Researcher: The target is mouse laminin subunit gamma-3 (Lamc3), in the sequence used here: HIRSDFRHGAGGWQIRSMGVSKRPLQWSQSGLLLGLRGGEELSAPKKFLGDQRLSYGQPVILTLQVPPGGSPPPIQLRLEGAGLALSLRPSSLPSPQDTRQPRRVQLQFLLQETSEEAESPLPTFHFQRLLSNLTALSIWTSGQGPGHSGQVLLCEVQLTSAWPQRELAPPASWVET

The starting binder is an antibody Fv: VH: EVQLVESGGGLVQPGGSLRLSCAASGFTVSRYYMNWVRQAPGKGLEWVSIISSGGSTYYASWAKGRFTISRDNSKNTLYLQMNSLRAEDTAVYYCARSPRYWDTGMDVWGQGTLVTVSS VL: AYDMTQSPSTLSASVGDRVTITCQASQSIGSWLAWYQQKPGKAPKLLIHKASSLESGVPSRFKGSGSGTEFTLTISSLQPDDFATYYCQQYYSYSPETYTFGGGTKVEIK

Backbone model:
């Protein structure tokens, strides 16, 4: 797995707007403040990019912390690679919960051509071609300005891979550097 | 060409059960979020249930435990099983498609099927 | 749940009038709001998604605006075909499993 947990900073994540961003990310001890403005994307560092074909059919998992009375904002995961681009919605909805307490929720984005595509299903080879040279992985909301609340934290991003069972299998966490 | 057709409505007594069907054509139901929405006579629209493209199901609080949304991908059909029906469940029931991730509204609706719960 | 308060409940207008319908959410829903038109005996028809994006085939006299908690649907010059009931709906997909509709606005002649 490839992971950013934000305990020690922004983990190489950057705000991208039209390809150039100078606005700094805000973070706390618990995560990255998810307060994107219109036209902004939160783009992943290099460790998430390149040849990620081992992640085909596996989820990208976002862990959020949602304040009392709030809900996670609508989020899309944008992928670019090998001259292709794709946006994904979460493959499942969060479970119902009592919103009077702060809570952590996970959103999963399945890296497979069958998720959310309507009338133009991508053939399997197109999705795998995209993953063979991933050049961008970014988090985007389709809403205007900041998400539902400027208080939603991004606590972790995990790119899951179908790693072969080996003696060198990585630990469950890759700590940011 | 894209079409939804509901069936299975009718008259049922309180406490009874009914299964609604929604046959889809022109698209694959498992690639969309599919909804049930109801409208009591002379009243507004009320959301009932949703099944995600991945198969997760969610319900309005008043429907939970009595209604079950499901789909049969081989028949391209959405279902709503309604149990323990009450007079206040009398409504036209619509199935509706939530579009791809570019769209947030319900862009395709069926014609509706009337459920009447009465002695 | 996200309560949607729609106003007015009934609106009388003449052909050619500019009509404005307001929808207010009890909590921020970003831009996850749709507008529907429904004529008697018919299924609702989607007009606008994401607060301001016009659906294909919908006349350009319809305009949606707003974000967060306050949204408007404006008809710049009312036509005979526009006398109907209009509903807003929040599509905040991660709220407690509710896609809540507004109570509706009936647009009547005169």
């Amino acid at each position: 797995h490839i992971r950013s947990d934000f305990r020690h900073g922004a983990g190489g994540w950057q705000i991208r707007s039209m390809g150039v961003s100078k606005r700094p990310l805000q973070w706390s001890q618990s995560g990255l403040l998810l307060g994107l403005r219109g036209g902004e994307e939160l783009s992943a560092p290099k460790k998430f990019l390149g040849d990620q074909r081992l992640s085909y059919g596996q989820p990208v998992i976002l862990t959020l912390q949602v304040p009392p009375g709030g809900s996670p904002p609508p989020i899309q995961l944008r992928l670019e690679g090998a001259g292709l681009a794709l946006s994904l919605r979460p493959s499942s909805l969060p479970s119902p919960q009592d919103t009077r307490q702060p809570r952590r929720v996970q959103l999963q984005f399945l890296l497979q051509e069958t998720s959310e595509e309507a009338e133009s299903p991508l053939p399997t080879f197109h999705f795998q071609r995209l993953l063979s040279n991933l050049t961008a992985l970014s988090i985007w909301t389709s809403g205007q300005g900041p998400g539902h609340s400027g208080q939603v934290l991004l606590c972790e991003v995990q790119l899951t891979s179908a790693w072969p069972q080996r003696e060198l299998a990585p630990p469950a966490s890759w700590v940011e550097t | 060409e894209v079409q939804l057709v509901e069936s299975g409505g009718g008259l049922v007594q309180p406490g009874g059960s009914l299964r609604l069907s929604c046959a889809a054509s022109g698209f694959t139901v498992s690639r969309y979020y599919m909804n049930w929405v109801r409208q009591a006579p002379g009243k507004g629209l009320e959301w009932v249930s949703i099944i995600s493209s991945g198969g997760s199901t969610y319900y309005a609080s008043w429907a939970k435990g009595r209604f079950t949304i499901s789909r049969d991908n081989s028949k391209n059909t959405l279902y709503l099983q309604m149990n323990s029906l009450r007079a206040e469940d009398t409504a036209v029931y619509y199935c509706a498609r939530s579009p791809r991730y570019w769209d947030t509204g319900m862009d395709v609706w069926g014609q509706g099927t009337l459920v009447t719960v009465s002695s | 749940a996200y309560d949607m308060t729609q106003s007015p409940s009934t609106l009388s207008a003449s052909v050619g009038d500019r009509v404005t319908i307001t929808c207010q959410a009890s909590q921020s829903i970003g831009s996850w709001l749709a507008w529907y038109q429904q004529k008697p005996g018919k299924a609702p028809k989607l007009l606008i998604h994401k607060a301001s994006s016009l659906e294909s085939g919908v006349p350009s006299r319809f305009k949606g605006s707003g974000s967060g908690t306050e949204f408007t649907l404006t008809i710049s010059s009312l036509q005979p075909d526009d006398f109907a009931t209009y509903y807003c709906q929040q599509y905040y997909s991660y709220s407690p499993e509710t896609y809540t509709f507004g109570g509706g606005t009936k647009v009547e002649i005169k």

Where is the site?

Modeller: It spans target strand residues such as Q76, S87 and R103, and loops including S71 to I75, R89 to Q97 and Q112 to E117. All structures and binding effects here are computed, not measured. HC and LC mark the binder's heavy and light chains, each numbered sequentially.

Researcher: Is there any binding penalty from HC P99Y with T104S, in CDR-H3?

Modeller: The starting design has no reliable placement on the target, so neither old residue has assignable contacts. No penalty is predicted, and no bonus either. The mutant's placement is just as uncertain.

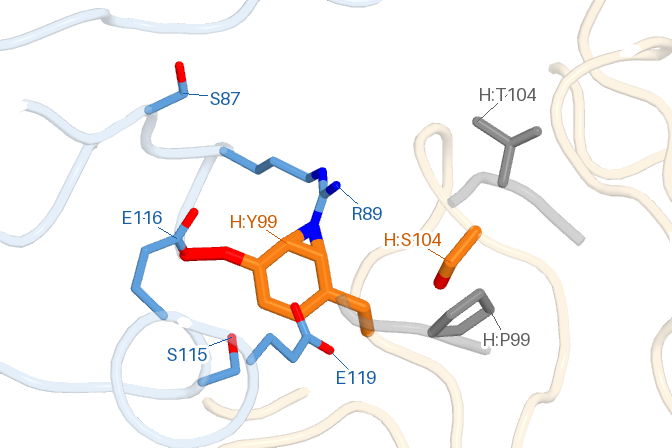
HC P99Y and T104S with target S87, R89, S115, E116 and E119, showing old side chains in gray, new ones in orange and target residues in blue. Throughout, dashed lines are the polar contacts of just the one model drawn; only those that persist from model to model count as bonds in the text.

Researcher: Does HC P99G with T104S strengthen or weaken the complex?

Modeller: It does neither in the model, and docking stays unresolved. Alongside HC T104S, neither an aromatic ring nor a flexible glycine appears sufficient.

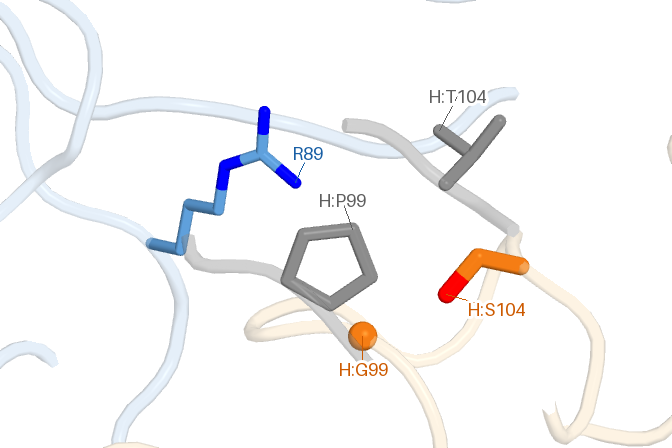
HC P99G and T104S with target R89.

Researcher: Tell me whether affinity improves with HC Y33L and Y58I, in CDR-H1 and H2, plus LC Q27Y and I29L in CDR-L1 and LC E97V in CDR-L3.

Modeller: No, predicted affinity stays equally poor. Contacts cannot be trusted before or after, so they offer no explanation.

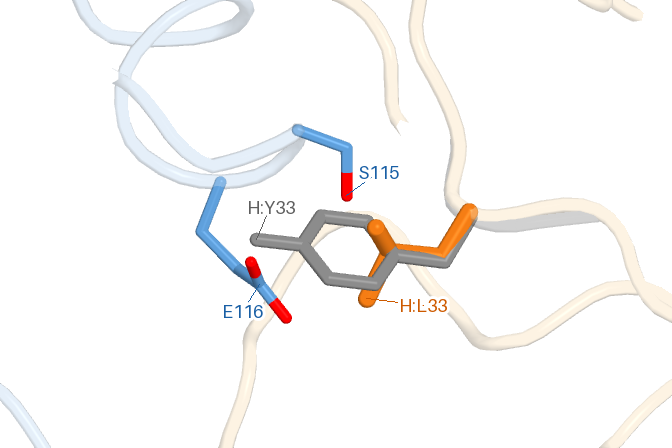
HC Y33L with target S115 and E116, the old binder overlaid on the new pose.

Researcher: Any penalty from replacing tyrosines in CDR-H1 and L3, through HC Y33H and LC Y94I?

Modeller: None is expected, and no bonus. This mutant also lacks a convincing fit, so the starting sequence remains the working design.

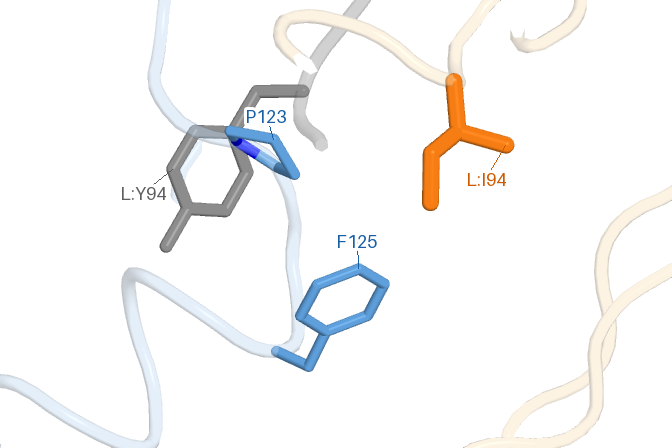
LC Y94I with target P123 and F125, the old binder overlaid on the new pose.

Researcher: Does rewriting CDR-H3 with HC S98E, P99G, Y101S, D103Y and T104E strengthen or weaken the complex?

Modeller: It greatly strengthens the predicted complex, and this becomes the working design. HC E98 forms a salt bridge with target R89, to which the HC G99 backbone also hydrogen-bonds. HC Y103 lies against target P74, I75 and R89 and hydrogen-bonds to the I75 backbone. HC S101 only grazes target Q76 and R89, and HC E104 has no lasting contact.

Surrounding the target arginine with a complementary charge, a backbone partner and an aromatic ring plausibly anchors the loop. The substitutions arrive together, however, so none earns individual credit.

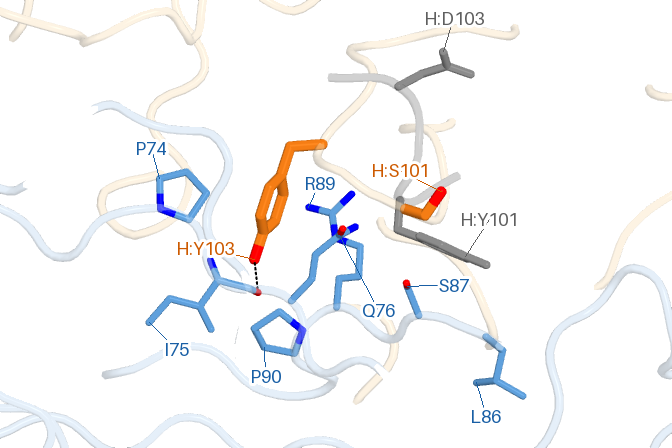
HC Y101S and D103Y with target P74, I75, Q76, L86, S87, R89 and P90.

Researcher: LC Y94, in CDR-L3, now rests on target L93. Does LC Y94F improve affinity?

Modeller: No, computed affinity is about steady, and the working design stands. LC F94 meets target P72, P74, L93 and L107, a nonpolar patch suited to phenylalanine. Elsewhere, HC F27 and T28 gain hydrogen bonds to target E119, while HC Y58 loses its bond to the target L93 backbone. These changes may offset each other.

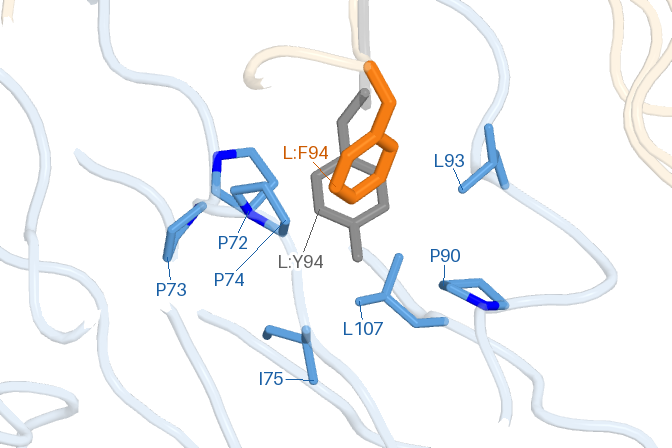
LC Y94F with target P72, P73, P74, I75, P90, L93 and L107.

Researcher: Any penalty from HC G105A, M106F and V108I, at CDR-H3 positions with no persistent target contact?

Modeller: No predicted penalty or bonus, so they are not kept. The new residues also stay off the target, which may explain why. LC Y92 gains packing against target H148, and LC Y94 against target P94, without evident benefit.

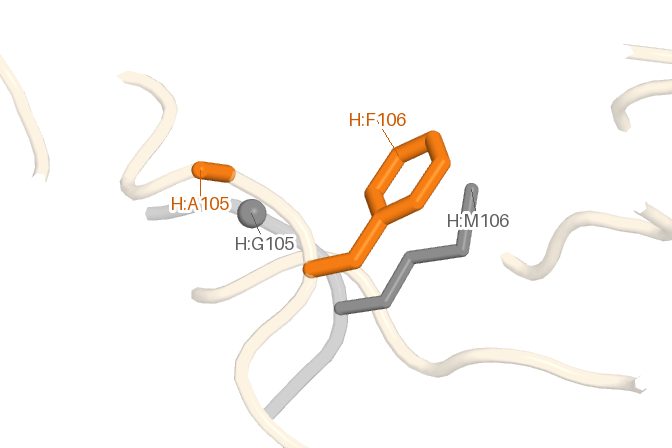
HC G105A and M106F, with no target residue near enough to draw.

Researcher: HC V108 sits off the target, and LC S95 in CDR-L3 just brushes target S71. Do HC V108Y and LC S95E strengthen or weaken the complex?

Modeller: They strengthen the modelled complex, and both join the working design. LC E95 packs against target P72 and forms a salt bridge with target R103, although HC Y58 loses its hydrogen bond to the target L93 backbone. The new charge pair is the likelier cause, since HC Y108 remains out of contact, but an indirect contribution from that tyrosine is possible.

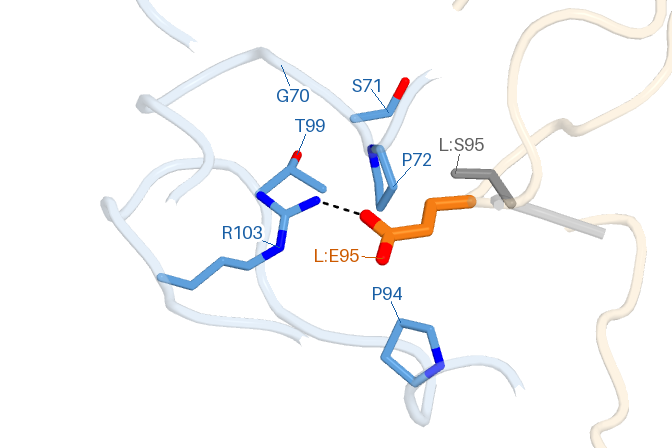
LC S95E with target G70, S71, P72, P94, T99 and R103.

Researcher: HC I50 in CDR-H2 has no stable contact, HC W102 in CDR-H3 lies on target Q76 and S87, and LC Y94 on target L93. Tell me whether HC I50F, HC W102Y and LC Y94F improve affinity.

Modeller: Yes, predicted affinity improves greatly, and all three are carried forward. HC F50 reaches target L93, HC Y102 retains target S87, and LC F94 contacts target P72, L93, P94 and L107. LC Y2 and the LC E95 backbone gain hydrogen bonds to target S71, while LC S93 switches its bond from target S71 to the P72 backbone.

Rings from both chains probably bury target L93 more fully. LC Y94F alone is neutral in the earlier background, so the gain seems to need the other substitutions or their combination with it.

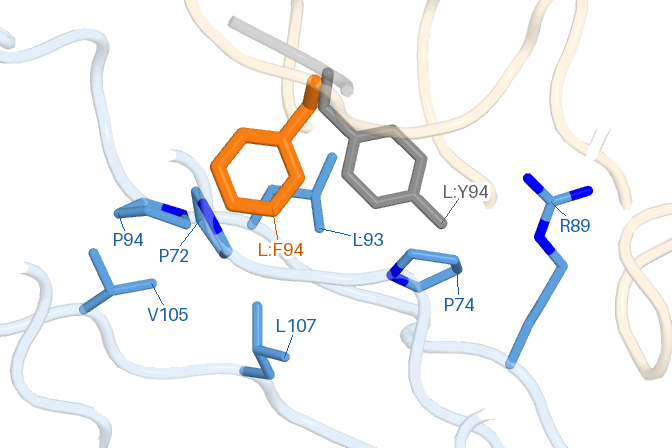
LC Y94F with target P72, P74, R89, L93, P94, V105 and L107.

Researcher: HC Y103 contacts target P74, I75, Q76 and R89 and hydrogen-bonds to the I75 backbone, while HC M106 has no regular target partner. Any penalty from HC Y103F with M106F?

Modeller: None is predicted, nor a bonus, so the working design is unchanged. The binder shifts, putting HC F103 against target Q76 and S142, with HC F106 still off the target. HC R100 loses hydrogen bonds to the target backbone at R89, L110 and Q112. New contacts from HC R31 to target P121 and HC Y32 to target E119 may compensate.

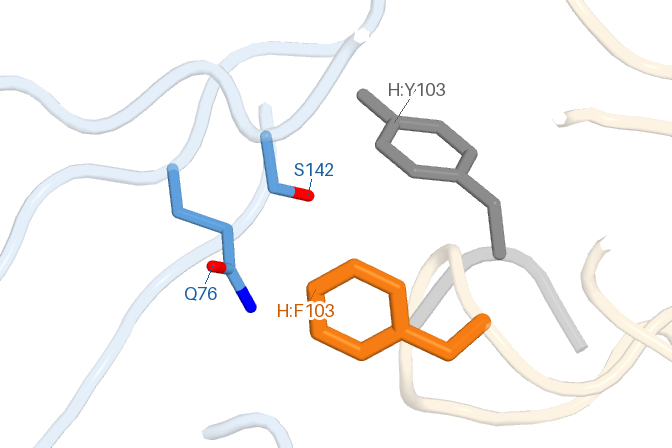
HC Y103F with target Q76 and S142, the old binder overlaid on the new pose.

Researcher: Starting from those same tyrosine contacts, does HC Y103F alone strengthen or weaken the complex?

Modeller: It weakens the computed complex and is dropped. Lacking the hydroxyl, HC F103 makes no bond to target I75 and touches only target P74. Hydrogen bonds from HC G99 and R100 to target R89 also go, as does that from HC R100 to target L110, despite a new salt bridge from HC R100 to target E116.

The hydroxyl probably helps seat the loop in this pose. The mutant that includes HC M106F may escape the cost by settling differently.

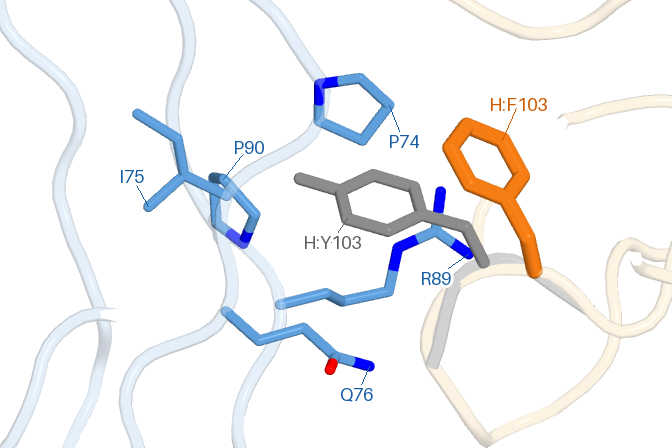
HC Y103F with target P74, I75, Q76, R89 and P90.

Researcher: LC P96 in CDR-L3 leans on target T99. Does LC P96N improve affinity?

Modeller: No, expected affinity is roughly steady, and the proline stays. LC N96 scarcely reaches target T99, and the binder moves. HC R100 loses bonds to the target backbone, while HC T28 and R31 pick up target S115 and HC S30 meets target W174, perhaps an even exchange.

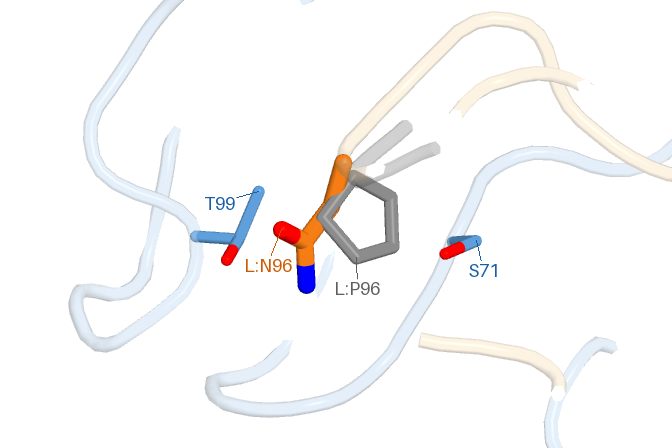
LC P96N with target S71 and T99.

Researcher: LC W32 in CDR-L1 sits against target P74. Any penalty from LC W32N?

Modeller: None in the predictions, and no bonus, so it is not adopted. LC N32 hydrogen-bonds to the side chain and backbone of target S142. Polar bonding may replace the lost ring packing, though other contacts change too: HC Y33 leaves target L93, and HC R100 trades backbone bonds for a salt bridge with target E116.

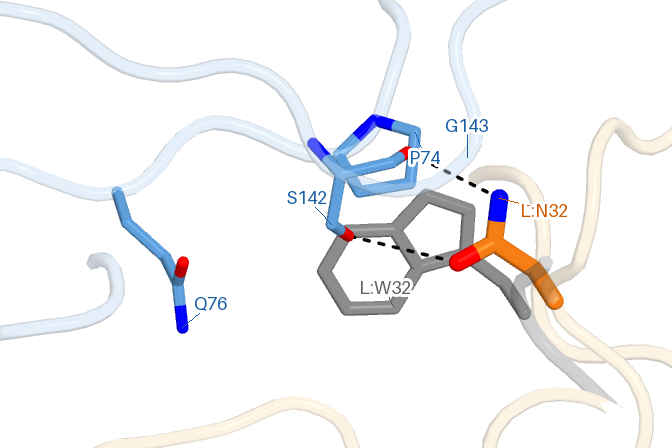
LC W32N with target P74, Q76, S142 and G143.

Researcher: HC Y102 touches target S87, and HC Y103 holds the patch around target I75. Do HC Y102W and Y103F strengthen or weaken the complex?

Modeller: They are predicted to weaken it and are not kept. In a shifted pose, HC W102 takes over the bond to the target I75 backbone and packs against target P74, I75, Q76, R89 and W140. HC F103 retains only target P74. HC G99 and R100 lose their hydrogen bonds to target R89, suggesting that tryptophan fills the tyrosine's place without preserving the loop's grip.

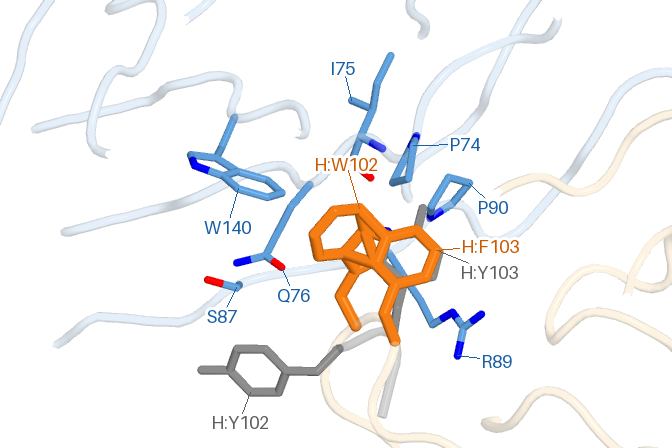
HC Y102W and Y103F with target P74, I75, Q76, S87, R89, P90 and W140.

Researcher: Which design is best overall?

Modeller: The one carrying HC I50F, S98E, P99G, Y101S, W102Y, D103Y, T104E and V108Y, with LC Y94F and S95E. Its predicted binding is far better than the start's, and its interface is confidently modelled.

Its sequence is: VH: EVQLVESGGGLVQPGGSLRLSCAASGFTVSRYYMNWVRQAPGKGLEWVSFISSGGSTYYASWAKGRFTISRDNSKNTLYLQMNSLRAEDTAVYYCAREGRSYYEGMDYWGQGTLVTVSS VL: AYDMTQSPSTLSASVGDRVTITCQASQSIGSWLAWYQQKPGKAPKLLIHKASSLESGVPSRFKGSGSGTEFTLTISSLQPDDFATYYCQQYYSFEPETYTFGGGTKVEIK

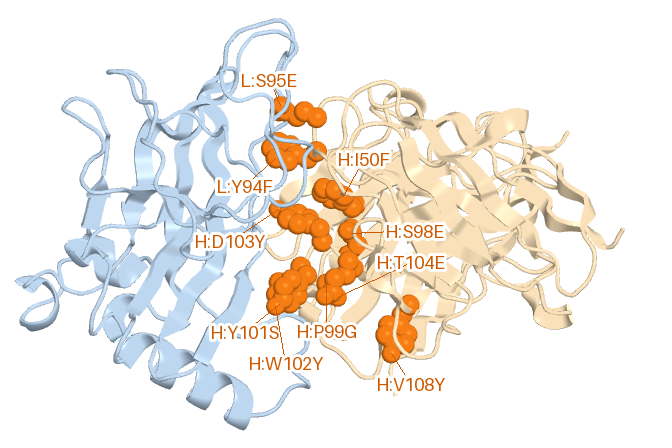
The whole final complex, with the target pale blue, the binder pale orange and side chains that differ from the start as orange spheres.

Researcher: What does this target want from a binder?

Modeller: The predictions favor a CDR-H3 built around target R89, with an acid at HC 98, glycine at HC 99 and tyrosine at HC 103, while HC R100 bonds to the target backbone. They favor aromatic rings around target L93, at HC 33, 50 and 58 and LC 94, and an acid at LC 95 facing target R103. Most of these preferences rest on contacts and grouped substitutions.

Asparagine at LC 32 or 96 and larger nonpolar residues at HC 105, 106 and 108 together are tolerated without predicted gain. The thing to avoid is removing the HC Y103 hydroxyl: predicted binding falls when it goes alone or with HC Y102W, and only holds level with HC M106F.